# Shaping a minibinder against glycine--tRNA ligase subunit beta

The binder covers a surface of glycine--tRNA ligase subunit beta made of helices and their neighboring loops, rich in nonpolar side chains. Every complex here is a computed model, and every outcome is a prediction rather than a measurement.

Target sequence: RGLGDVYKRQRLADAEFFFNTDRKRPLVDRLPLLENAIFQQQLGTIKDQTDRITELAGYIAEQIGADVEKSKRAGLLAKCDLMTSMVFEFTDTQGVMGMHYARHDGEAEEVAVALNEQYMPRFAGDELPSRGVSAAVAMADKLDTIVGIFGIGQAPKGSDPFA

Starting minibinder, 89 residues: MTREELEERLREIAERYLENEEEFSEVLDDLAYVLLIMKEFPGETLEEVARIAYRIFRRFAEKYLREYGDNEGYRRKLREVENVLDELE

Structure prediction before any mutation:
Amino acid sequence: RGLGDVYKRQRLADAEFFFNTDRKRPLVDRLPLLENAIFQQQLGTIKDQTDRITELAGYIAEQIGADVEKSKRAGLLAKCDLMTSMVFEFTDTQGVMGMHYARHDGEAEEVAVALNEQYMPRFAGDELPSRGVSAAVAMADKLDTIVGIFGIGQAPKGSDPFA
Amino acid sequence: MTREELEERLREIAERYLENEEEFSEVLDDLAYVLLIMKEFPGETLEEVARIAYRIFRRFAEKYLREYGDNEGYRRKLREVENVLDELE
């Protein structure tokens, strides 16, 4: 076996270990860890982003007729997988691992699917979110970019980010 | 925040962003993608806000291109945005 085969087996073993280890705690237990992760230097932490997305997803869900409580739950959990060993080592698994971990934790299917679909569309021609809860979170994430990029103490806050 | 306050804030954001091509293009993409999502999941008030924001950002980009014509980065981004707009039609 060549060096490439040994490297592949080591990476797969690492992934299996991370997957098993990550699942020992509910995804939601990672919320406090987001307080220590910087979103952008002047825009606060990923926890700050999470709080804004949670409220905005609830507002958007109401506007589009989606489940408000599930949309807020999905917003709350949306970035938690960034604090898992799997996503830290394999950053392109973000979203997908959040969905799988949420399913393992017993979260509603709509919530779990939204964790993966929050990034859709990722590029022109990509698929759109498949469900209302996913659409609410995806739009909240994208709209937070407008507020978040400029939001040095001046961003709309609370339950009515647009007035 | 009133509608007028929102529009003024969006104009200020757009004006500052014309100095940074990548950040401006990211905002344009996000707004266009929100509008695409809203074709499938319509929300009357939110769609109006997103369309206002998009028109303001596009107008600023077009003004820049008219005044400085040779900025290949902005010209390319405007074409990408127009392609997304064609999908919204």

Each trial edits the best binder so far, called the working design, and is compared with it.

## 1. I13->N

In the binder's first helix, I13 rests against target I146 and F150. What happens to affinity with I13->N?

Predicted affinity rises, and the edit joins the working design. The binder shifts, and N13 hydrogen-bonds to the backbone of target I146 and V147. Its amide probably helps by satisfying backbone groups that isoleucine cannot.

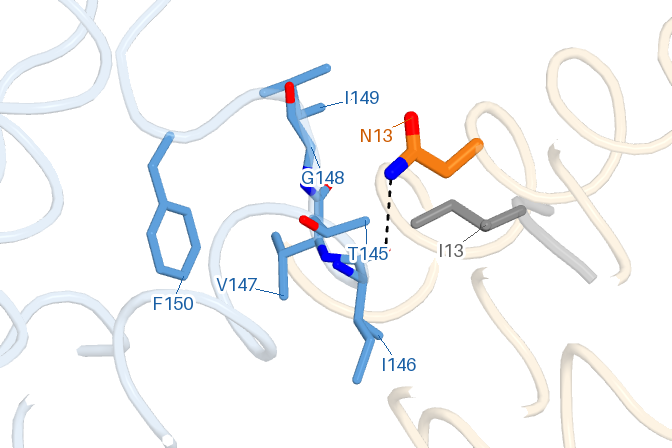
I13->N beside target I146, V147 and F150, with the old side chain gray, the new one orange and target residues blue. The close-ups each come from a single predicted structure, whose polar contacts are dashed; the text follows the consensus of the predictions, so the two can differ.

## 2. E23->N + L31->K + G43->V + L46->R

Binder L31 touches target I146, and binder L46 meets target I60, Q63 and M139. Binder E23 only grazes target Q41, as binder G43 does target Q63 and I64. Should we prioritize these four edits?

No, predicted binding falls sharply, and no reliable arrangement of the complex emerges. Placing two charges at nonpolar contacts is a likely cause, though no edit is isolated.

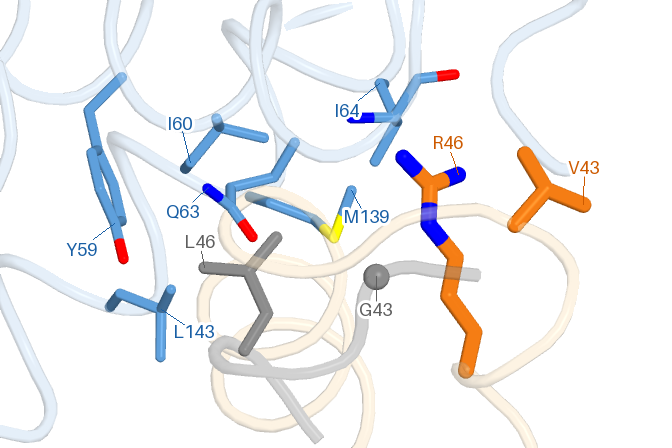
L46->R + G43->V, laid onto the earlier pose, near target I60, Q63, I64 and M139.

## 3. L31->K + V34->P

In the binder's second helix, L31 touches target I146, and V34 lies against target K142 and L143. Does this pair of edits compromise binding?

Yes, severely in the prediction, which cannot place the binder with confidence. Lysine brings charge to an oily contact and proline disrupts helices, so either could be responsible.

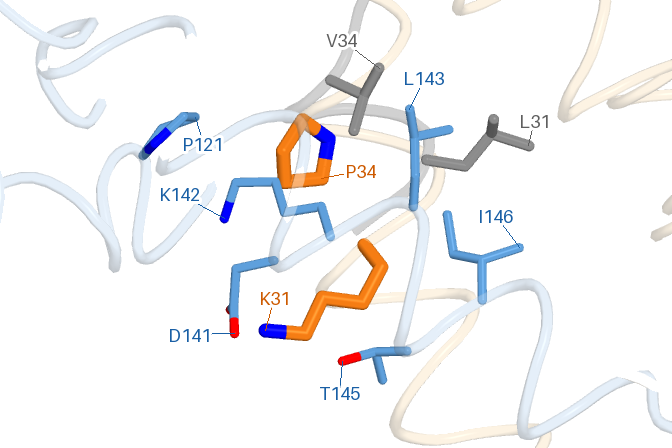
L31->K + V34->P near target K142, L143 and I146.

## 4. R9->H + E15->V

In the binder's first helix, R9 brushes target I149 and Q154, while E15 has no lasting contact. How would these edits change the interaction?

They are predicted to strengthen it, and both are kept. The binder repositions, setting its H9 against target I149, its L6 against target V147 and its L10 against target I146. The helix may sit more snugly, but neither edit can claim sole credit.

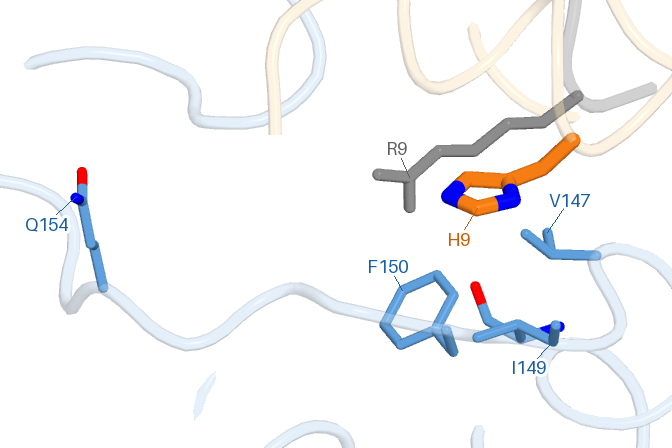
R9->H near target V147, I149, F150 and Q154.

## 5. E40->K

Binder E40, at the end of the second helix, skims target L128. What does E40->K do to affinity?

Computed affinity falls, so the working design stays as it is. Yet K40 lies against target L128 and hydrogen-bonds to the backbone of target P129, while binder T45 gains hydrogen bonds to target Y59 and Q63. The contacts do not explain the loss.

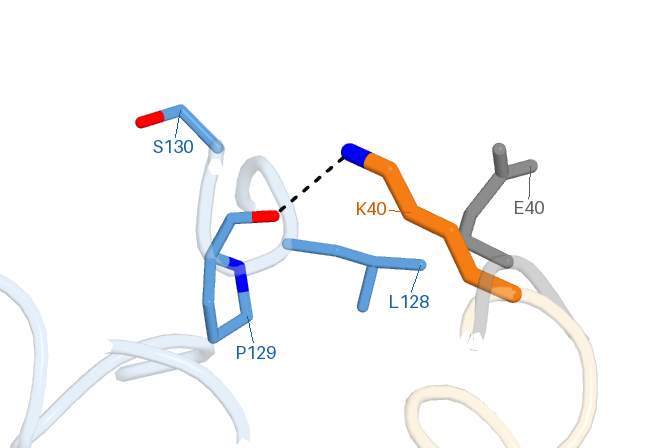
E40->K beside target L128, P129 and S130.

## 6. N13->P + V34->A + E40->A + T45->I

Binder N13 bonds to the target backbone at I146 and V147, and binder V34 meets target K142 and L143. Binder E40 grazes target L128, and binder T45 touches target F162. Is this combination worth making?

No, expected binding drops steeply. The binder moves, with its P13 meeting target R52, its A34 retaining only target K142, and its I45 touching target Y59 and Q63. Proline cannot donate asparagine's hydrogen bonds and may bend the helix, a plausible part of the loss.

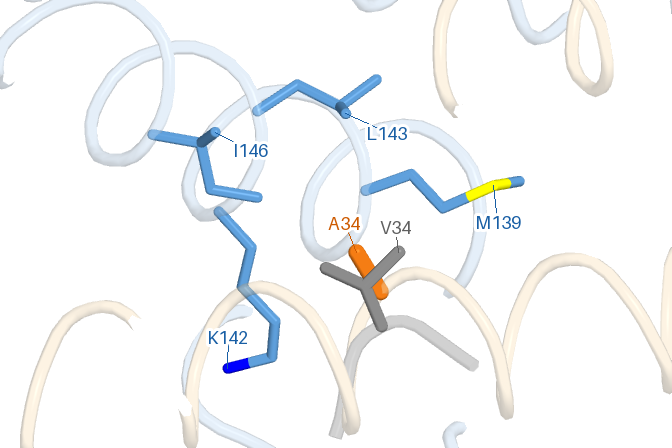
V34->A near target M139, K142, L143 and I146.

## 7. G43->R

Binder G43, in the loop between the second and third helices, makes only glancing contact with target Q63. Does G43->R compromise binding?

Yes, the predicted loss is large, with no dependable placement of the binder. The turn may need backbone angles that favor glycine, or may lack room for a side chain. Either reading also fits the earlier set containing valine here.

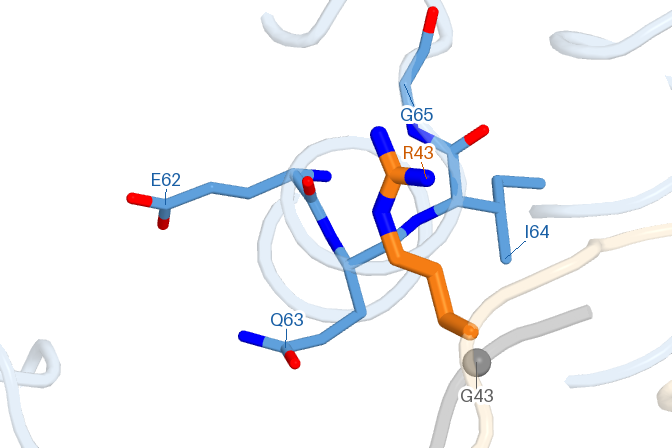
G43->R, laid onto the earlier pose, near target E62, Q63, I64 and G65.

## 8. D30->I + F57->Y

Binder D30 lies against target K142 and I146, and binder F57, in the third helix, also reaches target I146. How would this pair of edits alter the interaction?

It is predicted to weaken it greatly, leaving the binder's position uncertain. Isoleucine removes a negative charge beside a lysine, and tyrosine may bury an unpaired hydroxyl. Either or both could matter.

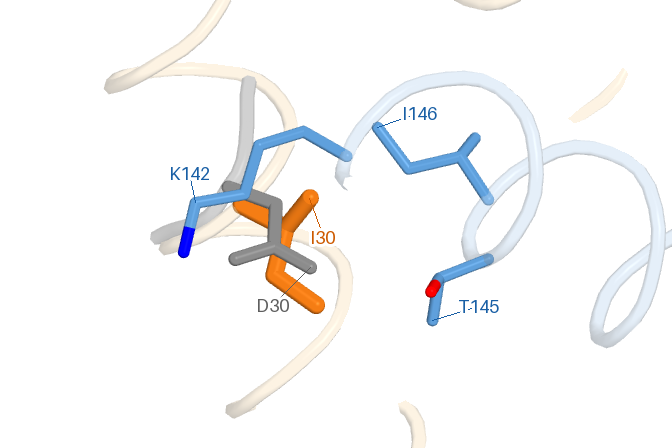
D30->I beside target K142, T145 and I146.

## 9. H9->Y

Binder H9 rests on target I149. What happens to affinity when H9->Y is introduced?

Modelled affinity falls sharply. Y9 contacts target V147 and bonds to its backbone, but the binder shifts. Its L6 leaves target V147, its L10 leaves target I146, and its N13 loses the bond to target I146. The larger ring seems to displace the first helix.

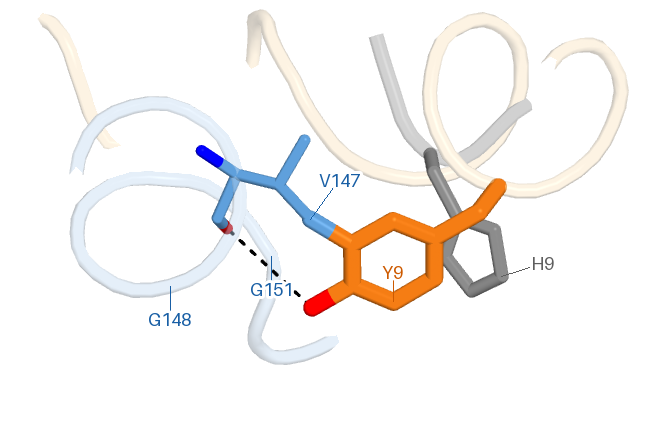
H9->Y near target V147, G148 and G151, with the old binder laid onto the new pose.

## 10. T45->K + E47->L

In the binder's third helix, T45 touches target F162, while E47 has no stable target partner. Should we prioritize this pair of edits?

Yes, predicted binding rises, and both carry forward. K45 hydrogen-bonds to the backbone of target A163, and binder L46 regains contact with target Q63. Lysine's reach may explain the gain, although L47, still without a partner, could help indirectly.

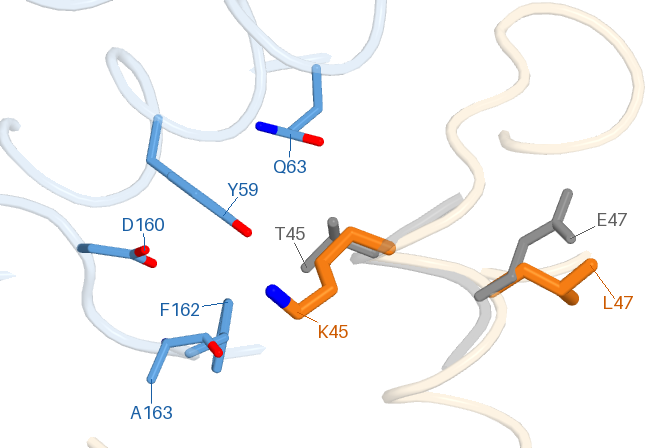
T45->K + E47->L with target Q63, D160, F162 and A163.

## 11. H9->D + N13->P

Binder H9 touches target I149, and binder N13 bonds to the target backbone at I146 and V147. Do these edits compromise binding?

Yes, computed binding is far weaker. Neither new residue holds a target contact, and the binder slides, its M1, L6 and L10 all losing contacts. A new salt bridge from binder D30 to target K142 apparently cannot offset an unseated first helix.

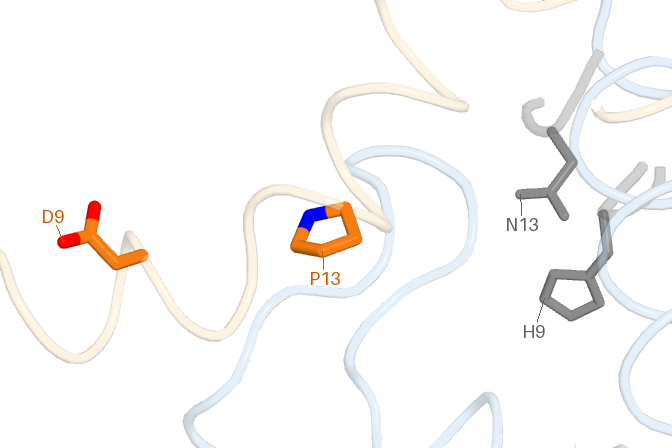
N13->P + H9->D, with the old binder laid onto the new pose and no target residue near enough to draw.

## 12. L6->F + L10->F + F41->L + F57->L

Between them, binder L6, L10 and F57 cover target I146, V147 and F162. Binder F41 sits among target I64, R131, G132 and A135. How would these swaps of leucine and phenylalanine change the interaction?

They are expected to weaken it greatly, and no convincing complex forms in the model. All four positions remain nonpolar, which suggests that size and shape matter as well as oiliness.

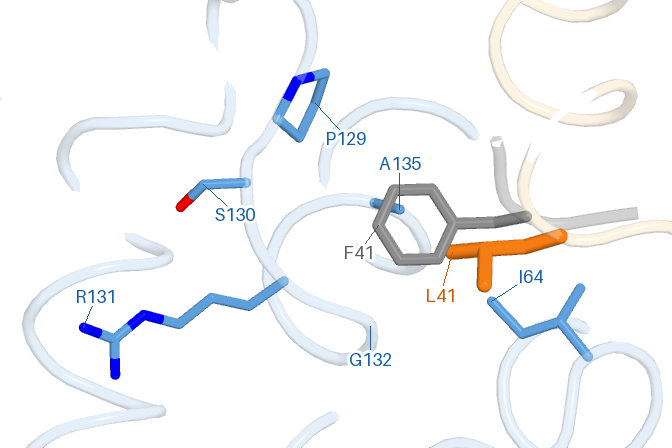
F41->L among target I64, R131, G132 and A135.

## 13. L10->R + L36->N

Binder L10 lies against target I146 and V147, while binder L36 just brushes target L128. What do these edits do to affinity?

Predicted affinity falls. R10 instead contacts target F150 and bonds to its backbone, and the displaced binder loses the bonds from its M1 to target A163 and its N13 to target I146. Arginine probably fits leucine's nonpolar site poorly, though N36 may contribute.

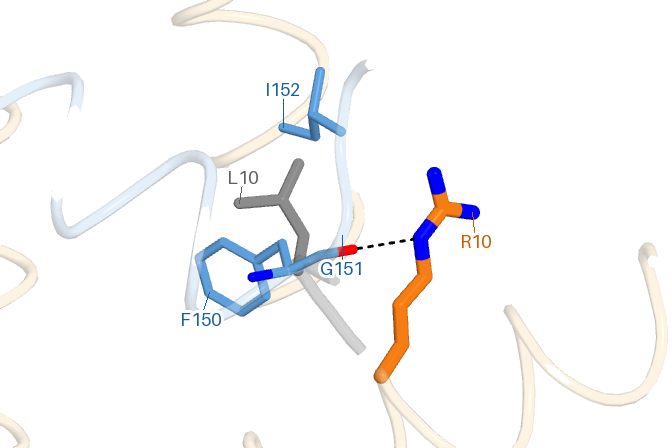
L10->R near target F150, G151 and I152, with the old binder laid onto the new pose.

## 14. I37->V + F57->L

Binder I37, in the second helix, nestles among target P121, P129, A135 and M139, and binder F57 touches target I146. Do these edits deserve priority?

No, modelled binding falls. V37 gains target L128 but loses both prolines, L57 no longer holds the target, and binder Y33 changes partners. The smaller side chains probably fill the interface less well.

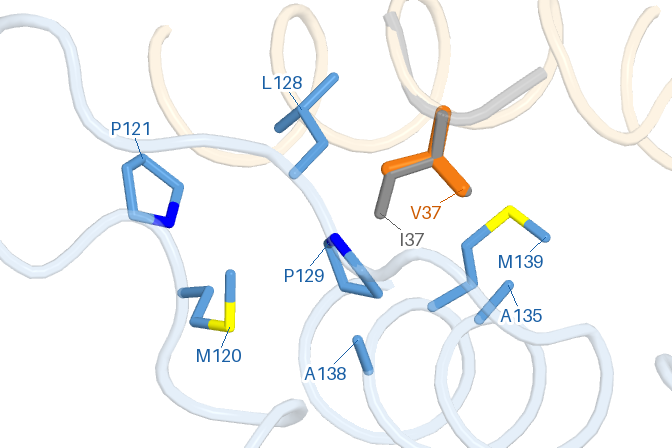
I37->V among target P121, L128, P129, A135 and M139.

## 15. L6->V + L31->T

Binder L6 contacts target V147 and F162, and binder L31 contacts target I146. Does shortening both compromise binding?

Yes, by a wide predicted margin. In a shifted complex, V6 meets target Y59 and T31 scarcely reaches target I146, while binder M1 and N13 lose hydrogen bonding. The leucines' nonpolar bulk may be what keeps the binder aligned.

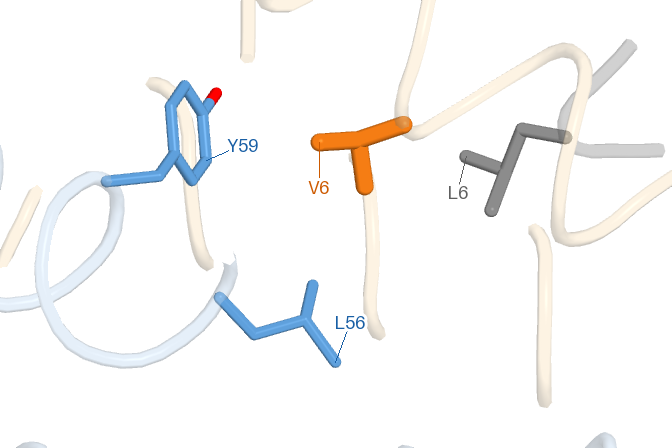
L6->V near target L56 and Y59, with the old binder laid onto the new pose.

## 16. F41->Y + V49->L

From a loop, binder F41 reaches target I64, R131, G132 and A135, and from the third helix, binder V49 touches target F162. How would enlarging both change the interaction?

It is predicted to weaken it. Y41 keeps those contacts and adds hydrogen bonds to the target backbone at P129, S130 and R131, while L49 adds target L143 and V147. The contacts leave the loss unexplained, though crowding is possible.

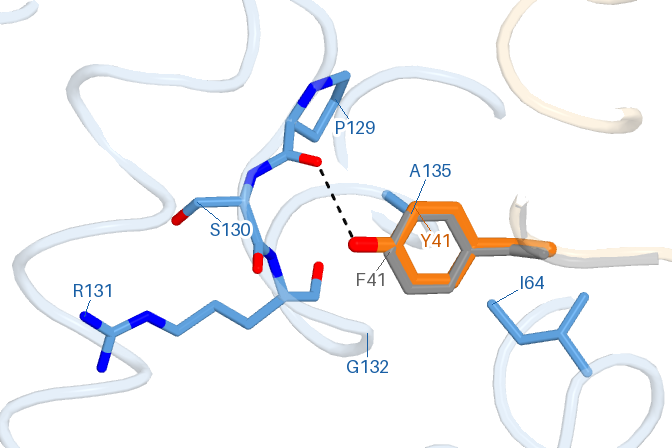
F41->Y near target I64, P129, S130 and R131.

## 17. Y33->G + E40->K + Y74->I + V81->I

Binder Y33, in the second helix, touches target P121, F123, A124 and K142 and bonds to the backbone of A124. Binder E40 grazes target L128, while Y74 and V81, in the binder's fourth helix, have no lasting target contact. What happens to affinity with all four edits?

Predicted affinity rises, and all four are kept. G33 hardly meets the target, and binder M38 leaves target M139. Meanwhile, binder D30 gains a salt bridge to target K142, and K40 touches target L128 and bonds to the backbone of target P129. Removing the ring may free K142 to pair with D30, but that is not isolated. E40->K alone lowered predicted affinity earlier, so it either depends on context or is outweighed here.

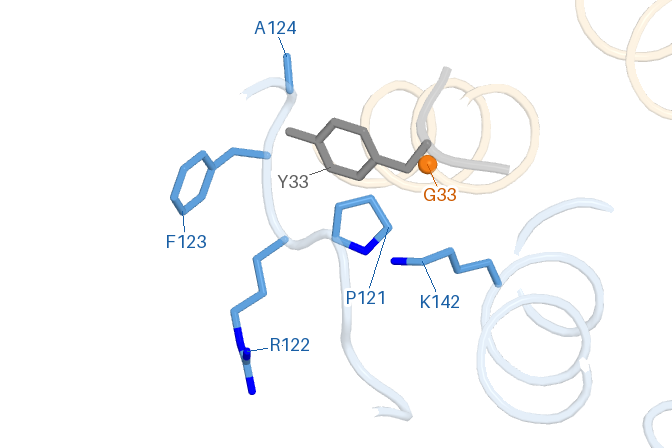
Y33->G near target P121, F123, A124 and K142.

## What this target wants from a binder

The best design carries R9->H + I13->N + E15->V + Y33->G + E40->K + T45->K + E47->L + Y74->I + V81->I and is predicted to bind far better than the starting one.

Its sequence: MTREELEEHLRENAVRYLENEEEFSEVLDDLAGVLLIMKKFPGEKLLEVARIAYRIFRRFAEKYLREYGDNEGIRRKLREIENVLDELE

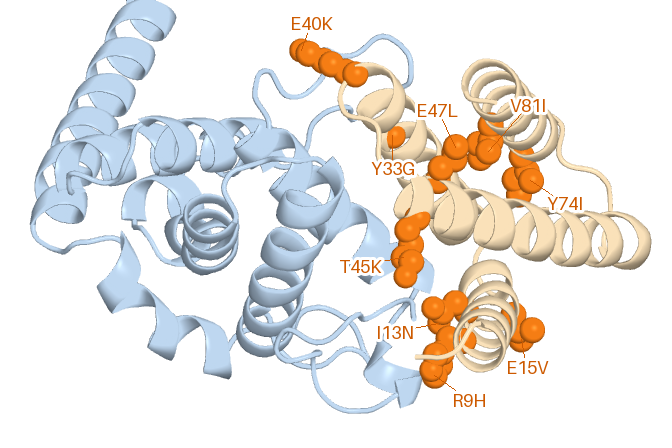
The final complex, with the target pale blue, the binder pale orange and side chains that differ from the start as orange spheres.

The predictions favor closely fitted nonpolar side chains. Binder L6, L10, V27, L31 and F57 cover target I146 and V147, and binder V34, I37 and L46 surround target M139. Binder F41 sets its ring by target I64 and A135, while binder M1 and V49 meet target F162.

Around these, the predictions favor a few well-placed polar groups. The clearest case, tested alone, is asparagine at binder position 13, bonding to the backbone of target I146 and V147. In the final model, binder D30 pairs with target K142 and binder K45 with target D160. Binder Y17 bonds to the target backbone at T145, and binder M1 and K45 do so at A163.

The predictions prefer histidine to tyrosine at binder position 9 and glycine to arginine at 43. On the less direct evidence of combined edits, they also disfavor proline in the contacting helices, charge at binder positions 10, 31 and 46, and resizing the fitted nonpolar residues. Extra contacts alone do not ensure better predicted binding, especially when they pull the first helix away from target I146 and V147.